The target is the bacterial RNA polymerase subunit sigma-24.

Target sequence: MWASACAVLQATARAPVSSATAFPDTVPPDVSPNATDEALIAAVQAGDTGAFRYLVERYESVVAATVIGMLGPGPQADDVGQETMIRLYRSLDQFEGAARLKTYVTRIAINVSIDALRARKRRQNRLQSRDAERPPDEPVGHANRTVERREQKRLVQQAVRQLDTPYRAVVVLRLLDGYSTQETADILEIPYGTVLSRLHRAKKRLADRLRPLLDADRP

Starting binder sequence: MSDDEIFRQLLEALVKLLADEPLTEEDRERFKEVFRAHAERNGLSDEMVELVDEAIDGQDHDGLISVILFIKNGRKNPGNIPFKKR

This is the structural model for those sequences.
Amino acid sequence: MWASACAVLQATARAPVSSATAFPDTVPPDVSPNATDEALIAAVQAGDTGAFRYLVERYESVVAATVIGMLGPGPQADDVGQETMIRLYRSLDQFEGAARLKTYVTRIAINVSIDALRARKRRQNRLQSRDAERPPDEPVGHANRTVERREQKRLVQQAVRQLDTPYRAVVVLRLLDGYSTQETADILEIPYGTVLSRLHRAKKRLADRLRPLLDADRP
Amino acid sequence: MSDDEIFRQLLEALVKLLADEPLTEEDRERFKEVFRAHAERNGLSDEMVELVDEAIDGQDHDGLISVILFIKNGRKNPGNIPFKKR
């Protein structure tokens, strides 16, 4: 839930955003949750900030999937998701509809996630320089087999997050978000063939990391 | 078929698909059985089951990986997976 994105948009002084815990039960005659993206964009451009809530609700799942795929769940993913929606709102005046809105918001989510990863890496490098004697954290296999089987979702997500950023981004867009190769190339601004080669290598790395989980569960 | 068995069989399929191993006829029949069990438990439409069956027969590995990852991530409906041949 990104009600905080709506509250931050109030601070931009573009139009007041309700701070109520729920949106109105009734929808204005020109706006509904089922309206087209074009209709919702036009309403937001005309100053109807309530219409943006429907866009947030429509796209929060793909934004969340993208951001969690890149960063893992938690407060940083929540912040990046919120920033994504704020940037979407601010850019709608310039949105001409030439690209699908879903692809556009995903490009924002990916770029904000990559920036967050770079900031995380700079923080980690600074801390390691100050604490060079401290050993790096390593995963510890402490779950029993029953718990490990029920936590397989986390292990797959963890394997994805262990990929280097260029490979992780392609996996997230192609396999978690379900974008085509061409859409992924467009979102990442890389050649079509680069998407194919990165995906191929990423898939092999994922298979190698996940295969031991099968061996541990075999009788 | 229990949820644990479904998820284990989906993990086995996932690793094979990620490794880009060709699916044997036995692999395809097993995947269809596992997905139908999942779809029945979660009320997925007949149209979705048919799309996945076609992807299995066409060996759309990336589309099938996406289906498995959606299921494992708690999404019940894969949505707009571009089940396409390469």

All structures and binding changes here come from a computational model judging predicted interfaces, not from measurement.

## Step 1: positions 7 and 73

Does mutating the binder's phenylalanine 7 to methionine and asparagine 73 to phenylalanine make it outperform the starting design?

Result: Yes, it is predicted to outperform, and becomes the running best.

In the binder's first helix, Phe7 only grazes the target's Gln152, whereas Met7 rests on target Arg149. In the fourth helix, Asn73 hydrogen-bonds to target Lys153 and Gln157, while Phe73 lies against Gln157, Val160 and Leu176. Covering that greasy patch plausibly outweighs the lost bonds, though either mutation could contribute.

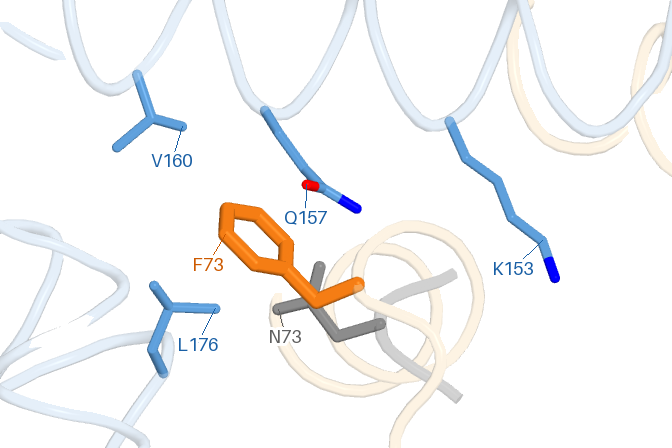
Asparagine 73 to phenylalanine, with the old side chain gray, the new one orange, and target Lys153, Gln157, Val160 and Leu176 blue. In every panel, a dashed line is a polar contact in that particular model; the discussion ignores those that don't recur across predictions.

## Step 2: positions 11 and 69

What's the binding outcome of leucine 11 to tryptophan with leucine 69 to phenylalanine?

Result: A predicted reduction, so both leucines stay.

Trp11, in the first helix, extends from the target's Leu214 to Gln152, Val156 and Leu210. Phe69, in the fourth, adds target Val156 to Leu175 and Leu176. However, the binder's Leu14, Val15 and Lys72 each lose a hydrophobic contact, suggesting that the rings crowd their neighbors.

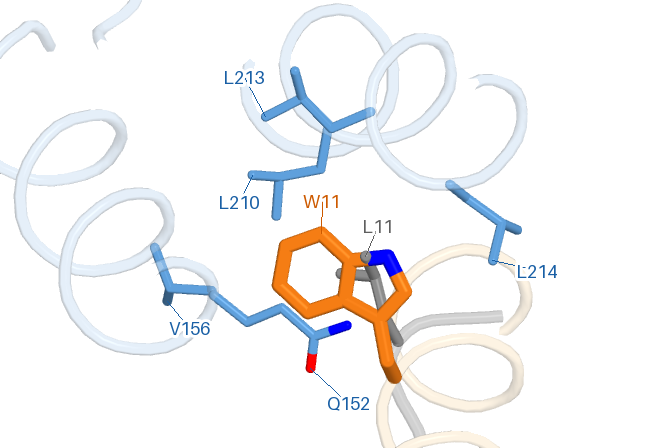
Leucine 11 to tryptophan, near target Gln152, Val156, Leu210 and Leu214.

## Step 3: positions 18 and 72

Should I expect leucine 18 to methionine and lysine 72 to arginine to boost binding?

Result: No, expect a decline. Neither is kept.

Leu18, in the first helix, sits against the target's Lys203, Leu206 and Ala207, and methionine also reaches Leu210. In the fourth helix, Arg72 merely touches target Gln152, giving up lysine's hydrogen bonds to Gln152 and Gln157 and its contact with Val156. Those losses may outweigh methionine's extra reach.

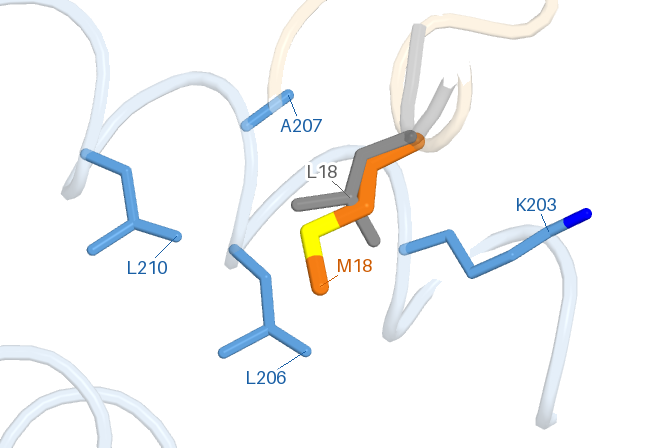
Leucine 18 to methionine, beside target Lys203, Leu206, Ala207 and Leu210.

## Step 4: positions 14, 18 and 62

Is a variant with leucine 14 to tyrosine, leucine 18 to tyrosine and aspartate 62 to glutamine a stronger binder than the running best?

Result: No, it is predicted to be far weaker, and is dropped.

Tyr14 adds to leucine's contact with the target's Leu210, including a hydrogen bond to the Lys203 backbone, but Tyr18 loses target Leu206. In the fourth helix, neutral Gln62 replaces salt bridges to target Arg174 and Lys203 with a hydrogen bond to Lys203. The binder shifts, perhaps through added bulk, lost charge pairing or both.

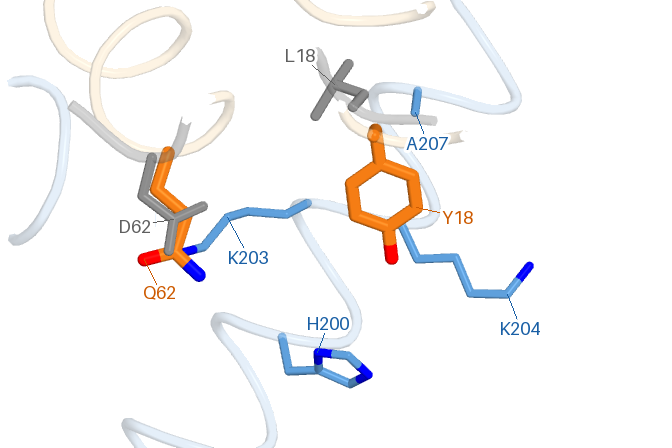
Leucine 18 to tyrosine and aspartate 62 to glutamine, with the old binder laid onto the new pose, near target His200, Lys203, Lys204 and Ala207.

## Step 5: positions 70, 72 and 82

Does a variant with phenylalanine 70 to histidine, lysine 72 to tyrosine and proline 82 to glutamine outperform the running best?

Result: Yes, it outperforms in the model, and all three mutations carry forward.

His70, in the fourth helix, keeps phenylalanine's contact with the target's Leu176 and adds a hydrogen bond to its backbone. Tyr72 preserves lysine's interactions while also lying against target Gln152 and Lys153. In the binder's tail loop, Gln82 touches target Gly178 as proline did, and Asn80 gains a backbone-to-backbone hydrogen bond with that glycine. Rings that both pack and bond may suit this partly polar surface, but the credit cannot be divided.

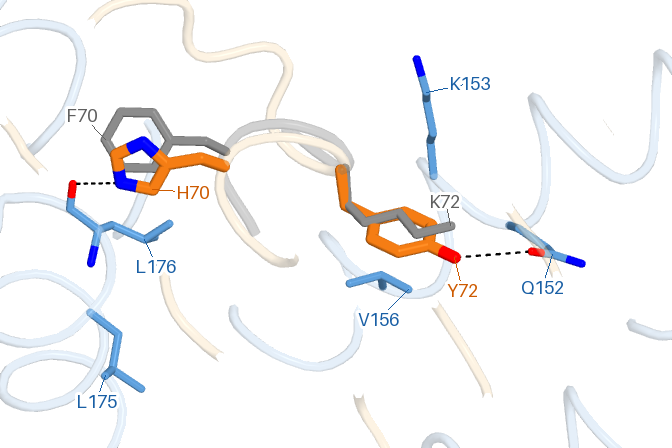
Lysine 72 to tyrosine and phenylalanine 70 to histidine, with target Gln152, Lys153, Val156, Leu175 and Leu176.

## Step 6: positions 18 and 72

What's the binding outcome of leucine 18 to tyrosine with tyrosine 72 to alanine?

Result: A large predicted reduction, and the pair is discarded.

Tyr18 loses the target's Lys203 and Leu206, retaining only Ala207. Ala72 still touches target Lys153 and Val156 but cannot reach Gln152. The binder shifts, as it did with the earlier Tyr18, which casts suspicion on that ring without clearing the alanine.

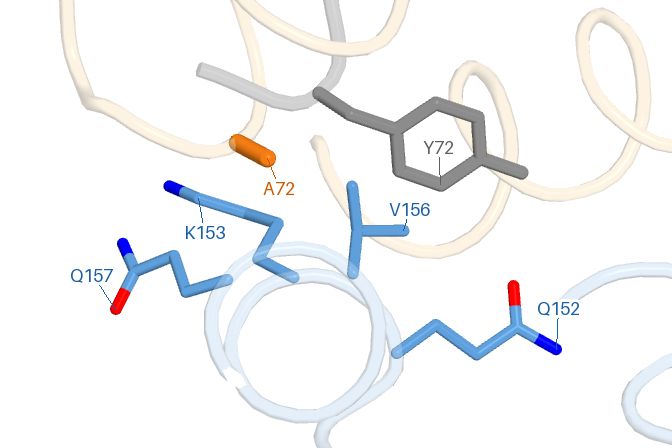
Tyrosine 72 to alanine, facing target Gln152, Lys153, Val156 and Gln157.

## Step 7: positions 12, 66 and 69

Should I expect glutamate 12 to glutamine, serine 66 to alanine and leucine 69 to glutamine to boost binding?

Result: No, expect a decline. The running best stands.

Gln12, in the first helix, keeps glutamate's contact with the target's Leu214. Ala66, in the fourth, lacks the hydroxyl that bonds to the backbone of target Leu175. Gln69 moves from Leu175 to Leu176, placing a polar amide on a greasy surface. Either of these last two changes could be costly, and the tail also lets go of target Gly178.

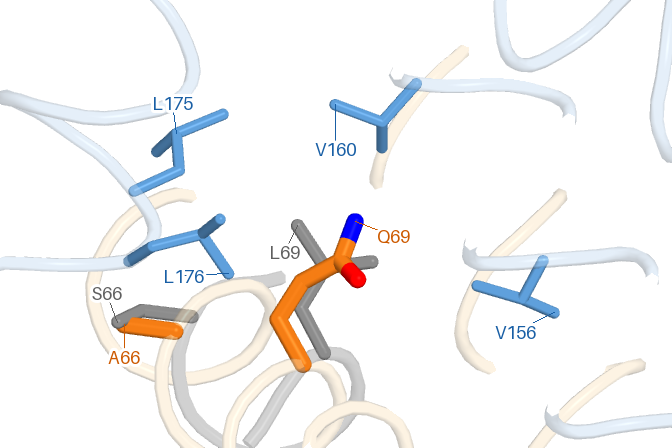
Leucine 69 to glutamine and serine 66 to alanine, near target Val156, Val160, Leu175 and Leu176.

## Step 8: positions 2 and 18

Is a variant with serine 2 to alanine and leucine 18 to valine a stronger binder than the running best?

Result: No, it is predicted to be about equivalent, and is not adopted.

Position 2, at the binder's tip, has no lasting target contact in either form. Val18 meets the target's Lys203, Leu206 and Ala207 just as leucine does, so a smaller hydrophobic side chain appears sufficient.

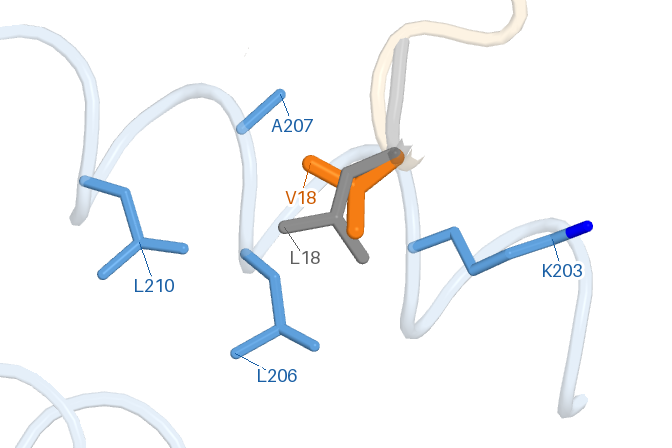
Leucine 18 to valine, beside target Lys203, Leu206, Ala207 and Leu210.

## Step 9: positions 72 and 80

Does a variant with tyrosine 72 to tryptophan and asparagine 80 to proline outperform the running best?

Result: No, it is predicted to underperform, and is set aside.

Trp72 covers the same target residues as tyrosine but loses the hydrogen bond to Gln152. Asn80 rests on the target's Asp177 and bonds to Gly178, whereas Pro80 hardly reaches either. Proline's rigid backbone may suit this loop poorly, though tryptophan's bulk could also matter.

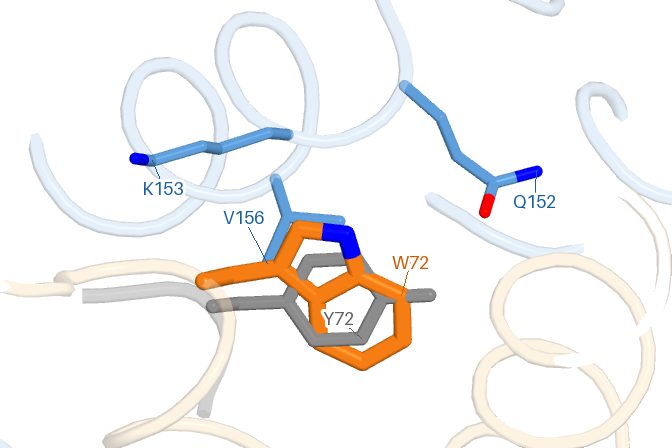
Tyrosine 72 to tryptophan, against target Gln152, Lys153 and Val156.

## Step 10: positions 7 and 69

What's the binding outcome of methionine 7 to valine with leucine 69 to tyrosine?

Result: A reduction in computed binding, so neither is kept.

Met7 lies along the target's Arg149 and Lys153 in the running best, while the shorter valine holds neither. Tyr69 trades target Leu175 for Val156, Val160 and Leu176. Binder Tyr72 loses its bond to target Gln152, and His70 its packing on target Leu176, again hinting that a ring at 69 disturbs its neighbors.

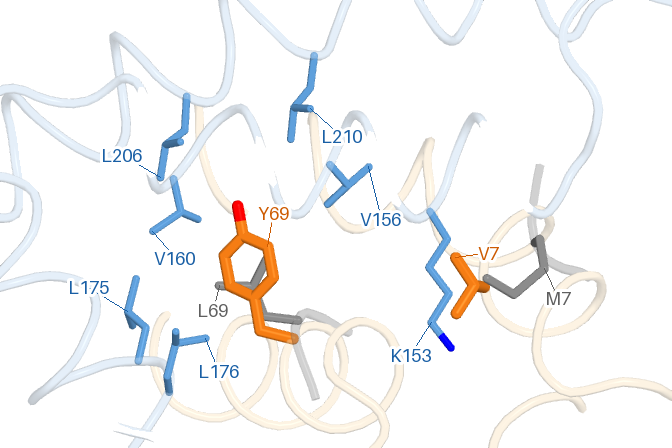
Leucine 69 to tyrosine and methionine 7 to valine, with target Lys153, Val156, Val160, Leu175 and Leu176.

## Step 11: positions 7, 70 and 84

Should I expect methionine 7 to phenylalanine, histidine 70 to arginine and lysine 84 to arginine to boost binding?

Result: No, expect little change. The running best remains.

Phe7 matches methionine's contacts with the target's Arg149 and Lys153, and Arg70 reproduces histidine's packing and hydrogen bond at target Leu176. Position 84, in the tail, stays free of the target. Restoring Phe7 at no evident cost hints that Phe73 mattered more in step 1.

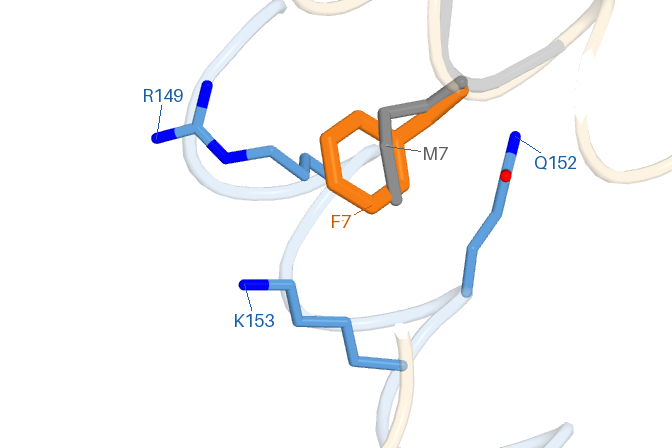
Methionine 7 to phenylalanine, near target Arg149, Gln152 and Lys153.

## Step 12: positions 8, 27 and 72

Is a variant with arginine 8 to phenylalanine, aspartate 27 to valine and tyrosine 72 to phenylalanine a stronger binder than the running best?

Result: No, it is roughly equivalent in the model, and is not carried forward.

Phe8, in the first helix, exchanges a salt bridge with the target's Asp217 for packing against Asp217 and Leu214. Position 27, in the second helix, remains outside the interface. Phe72 retains tyrosine's contacts except the hydrogen bond to target Gln152, suggesting that the hydroxyl is dispensable.

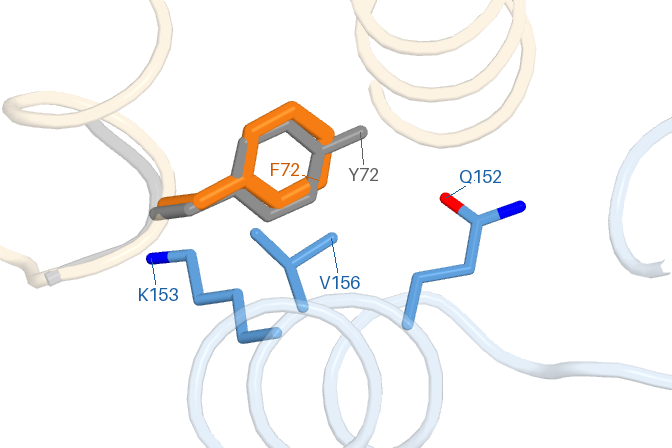
Tyrosine 72 to phenylalanine, against target Gln152, Lys153 and Val156.

## Step 13: positions 12 and 21

Does a variant with glutamate 12 to arginine and glutamate 21 to threonine outperform the running best?

Result: No, they are predicted to perform alike, so both glutamates stay.

Arg12 still touches the target's Leu214 and adds a salt bridge to Asp217. In the loop after the first helix, Thr21 gives up a faint contact with target Arg211. Binder Asp3 loses its salt bridge to target Arg149, so the charge pairs may simply cancel out.

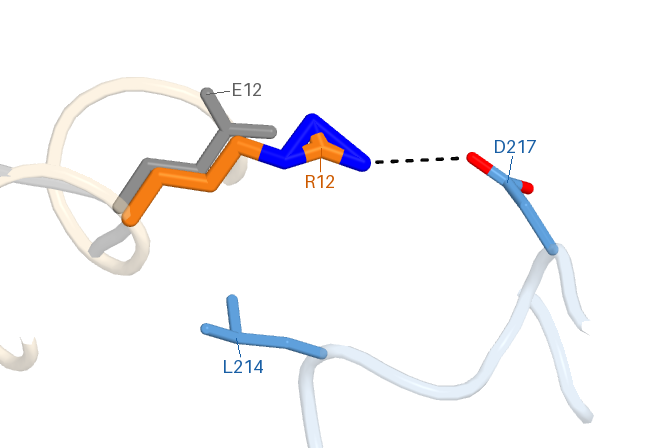
Glutamate 12 to arginine, near target Leu214 and Asp217.

## Step 14: positions 7, 18 and 75

What's the binding outcome of methionine 7 to leucine, leucine 18 to tryptophan and arginine 75 to glycine?

Result: A steep predicted reduction, and all three are dropped.

Leu7 keeps the target's Arg149 but loses Lys153, and Trp18 finds no new partners for its bulk. Arg75, in the tail loop, packs against target Ala65 and Leu176, bonds to both backbones and forms a salt bridge with Asp177. Glycine erases that network, a likely but unproven contributor to the fall.

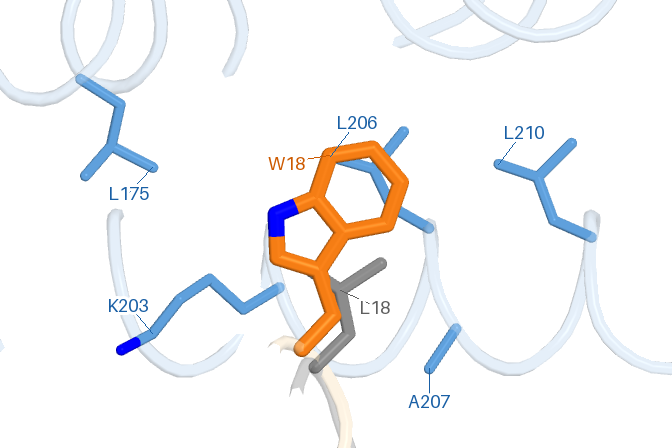
Leucine 18 to tryptophan, near target Leu175, Lys203, Leu206 and Ala207.

## Step 15: positions 18, 65 and 75

Should I expect leucine 18 to glutamate, isoleucine 65 to glutamate and arginine 75 to histidine to boost binding?

Result: No, expect a sharp decline. None is kept.

Glu18 keeps leucine's partners and bonds to the backbone of the target's Ala207. In the fourth helix, Glu65 turns isoleucine's glancing contacts with target Leu175 and Lys203 into firmer ones, with a salt bridge to Lys203. His75 retains only its touch on target Ala65. Losing arginine's network, and stripping water from charges beside leucines, could outweigh the new bonds.

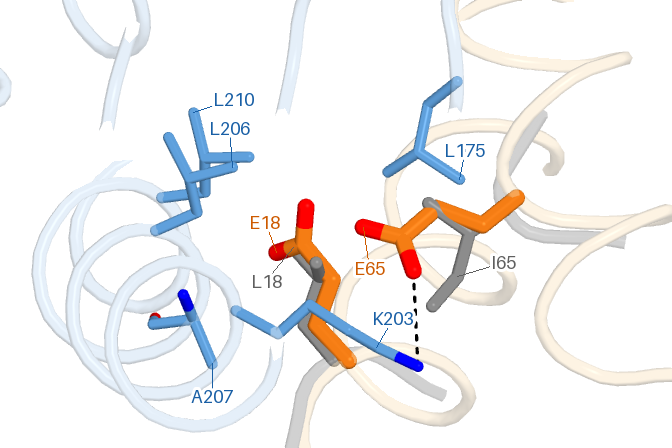
Leucine 18 to glutamate and isoleucine 65 to glutamate, with target Leu175, Lys203, Leu206 and Ala207.

## Step 16: positions 18, 71 and 82

Is a variant with leucine 18 to isoleucine, isoleucine 71 to methionine and glutamine 82 to methionine a stronger binder than the running best?

Result: No, it is predicted to be much weaker, and is discarded.

Ile18 keeps the target's Lys203, Leu206 and Ala207, position 71 in the fourth helix still just brushes target Lys153, and Met82 still touches target Gly178. Binder Glu12 loses target Leu214 and Asn80 loses its bond to Gly178, but the contacts do not explain so large a drop.

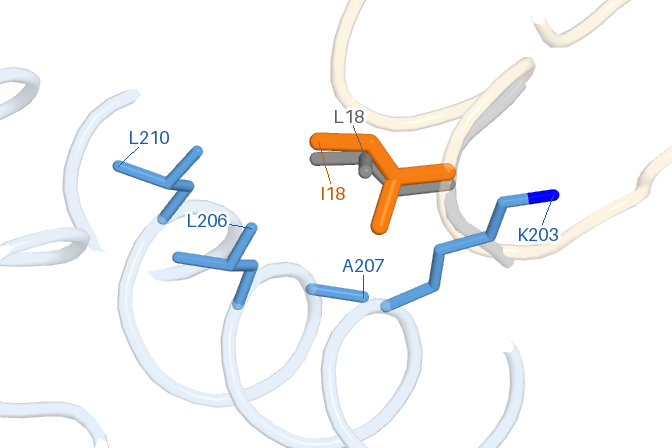
Leucine 18 to isoleucine, beside target Lys203, Leu206, Ala207 and Leu210.

## Step 17: positions 7 and 72

Does a variant with methionine 7 to glutamine and tyrosine 72 to histidine outperform the running best?

Result: No, they perform alike in the model, and the running best stays.

Gln7 keeps the target's Arg149 and swaps contact with Lys153 for a backbone hydrogen bond to Gln152. His72 reproduces all of tyrosine's interactions, so a smaller, polar ring seems to serve too.

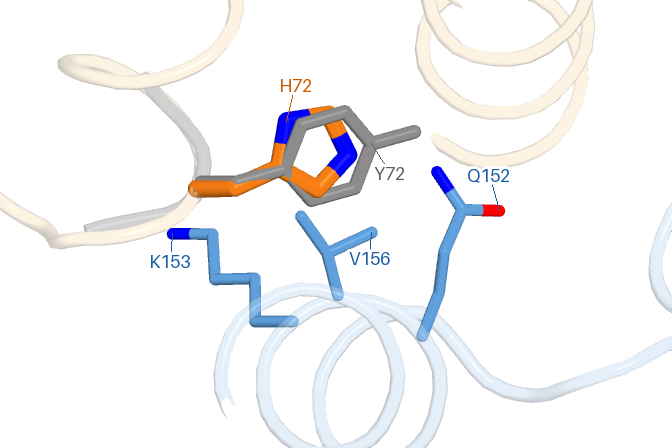
Tyrosine 72 to histidine, against target Gln152, Lys153 and Val156.

## The overall best

The design from step 5 is the overall best, with a confidently modelled interface and far better predicted binding than the start. It carries Met7, His70, Tyr72, Phe73 and Gln82.

Final binder sequence: MSDDEIMRQLLEALVKLLADEPLTEEDRERFKEVFRAHAERNGLSDEMVELVDEAIDGQDHDGLISVILHIYFGRKNPGNIQFKKR

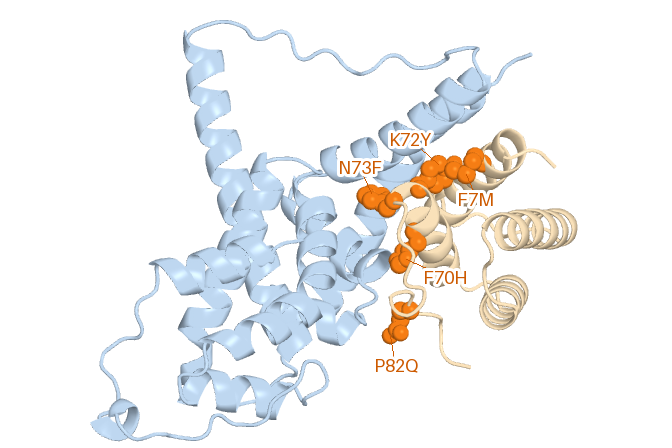
The final complex, with the target pale blue, the binder pale orange and the side chains that differ from the start as orange spheres.

## What this target wants

Because the mutations come in groups, each preference is an inference. Along the binder's first helix, the predictions favor compact hydrophobic residues at 11, 14, 15 and 18, facing the target's stretch from Lys203 to Leu214. Leucine or valine serves at 18, while every variant with another residue there falls behind. Position 7 accepts methionine, phenylalanine or glutamine, each long enough to reach target Arg149, and positions 8 and 12 appear tolerant.

In the fourth helix, the predictions favor Asp62 paired with target Arg174 and Lys203, Ser66 and Leu69 on target Leu175, and histidine or arginine at 70 bonding to the backbone of target Leu176. Position 72 suits a single ring against target Gln152, Lys153 and Val156, and Phe73 covers target Val160 and Leu176. In the tail, Arg75 and Asn80 hold the target around Asp177 and Gly178.

The predictions argue against bulky rings at binder positions 11, 14, 18 and 69, new charges at 18 and 65, proline at 80 and replacing Arg75. Extra contacts from a mutated side chain do not by themselves bring better predicted binding, especially when its neighbors lose theirs.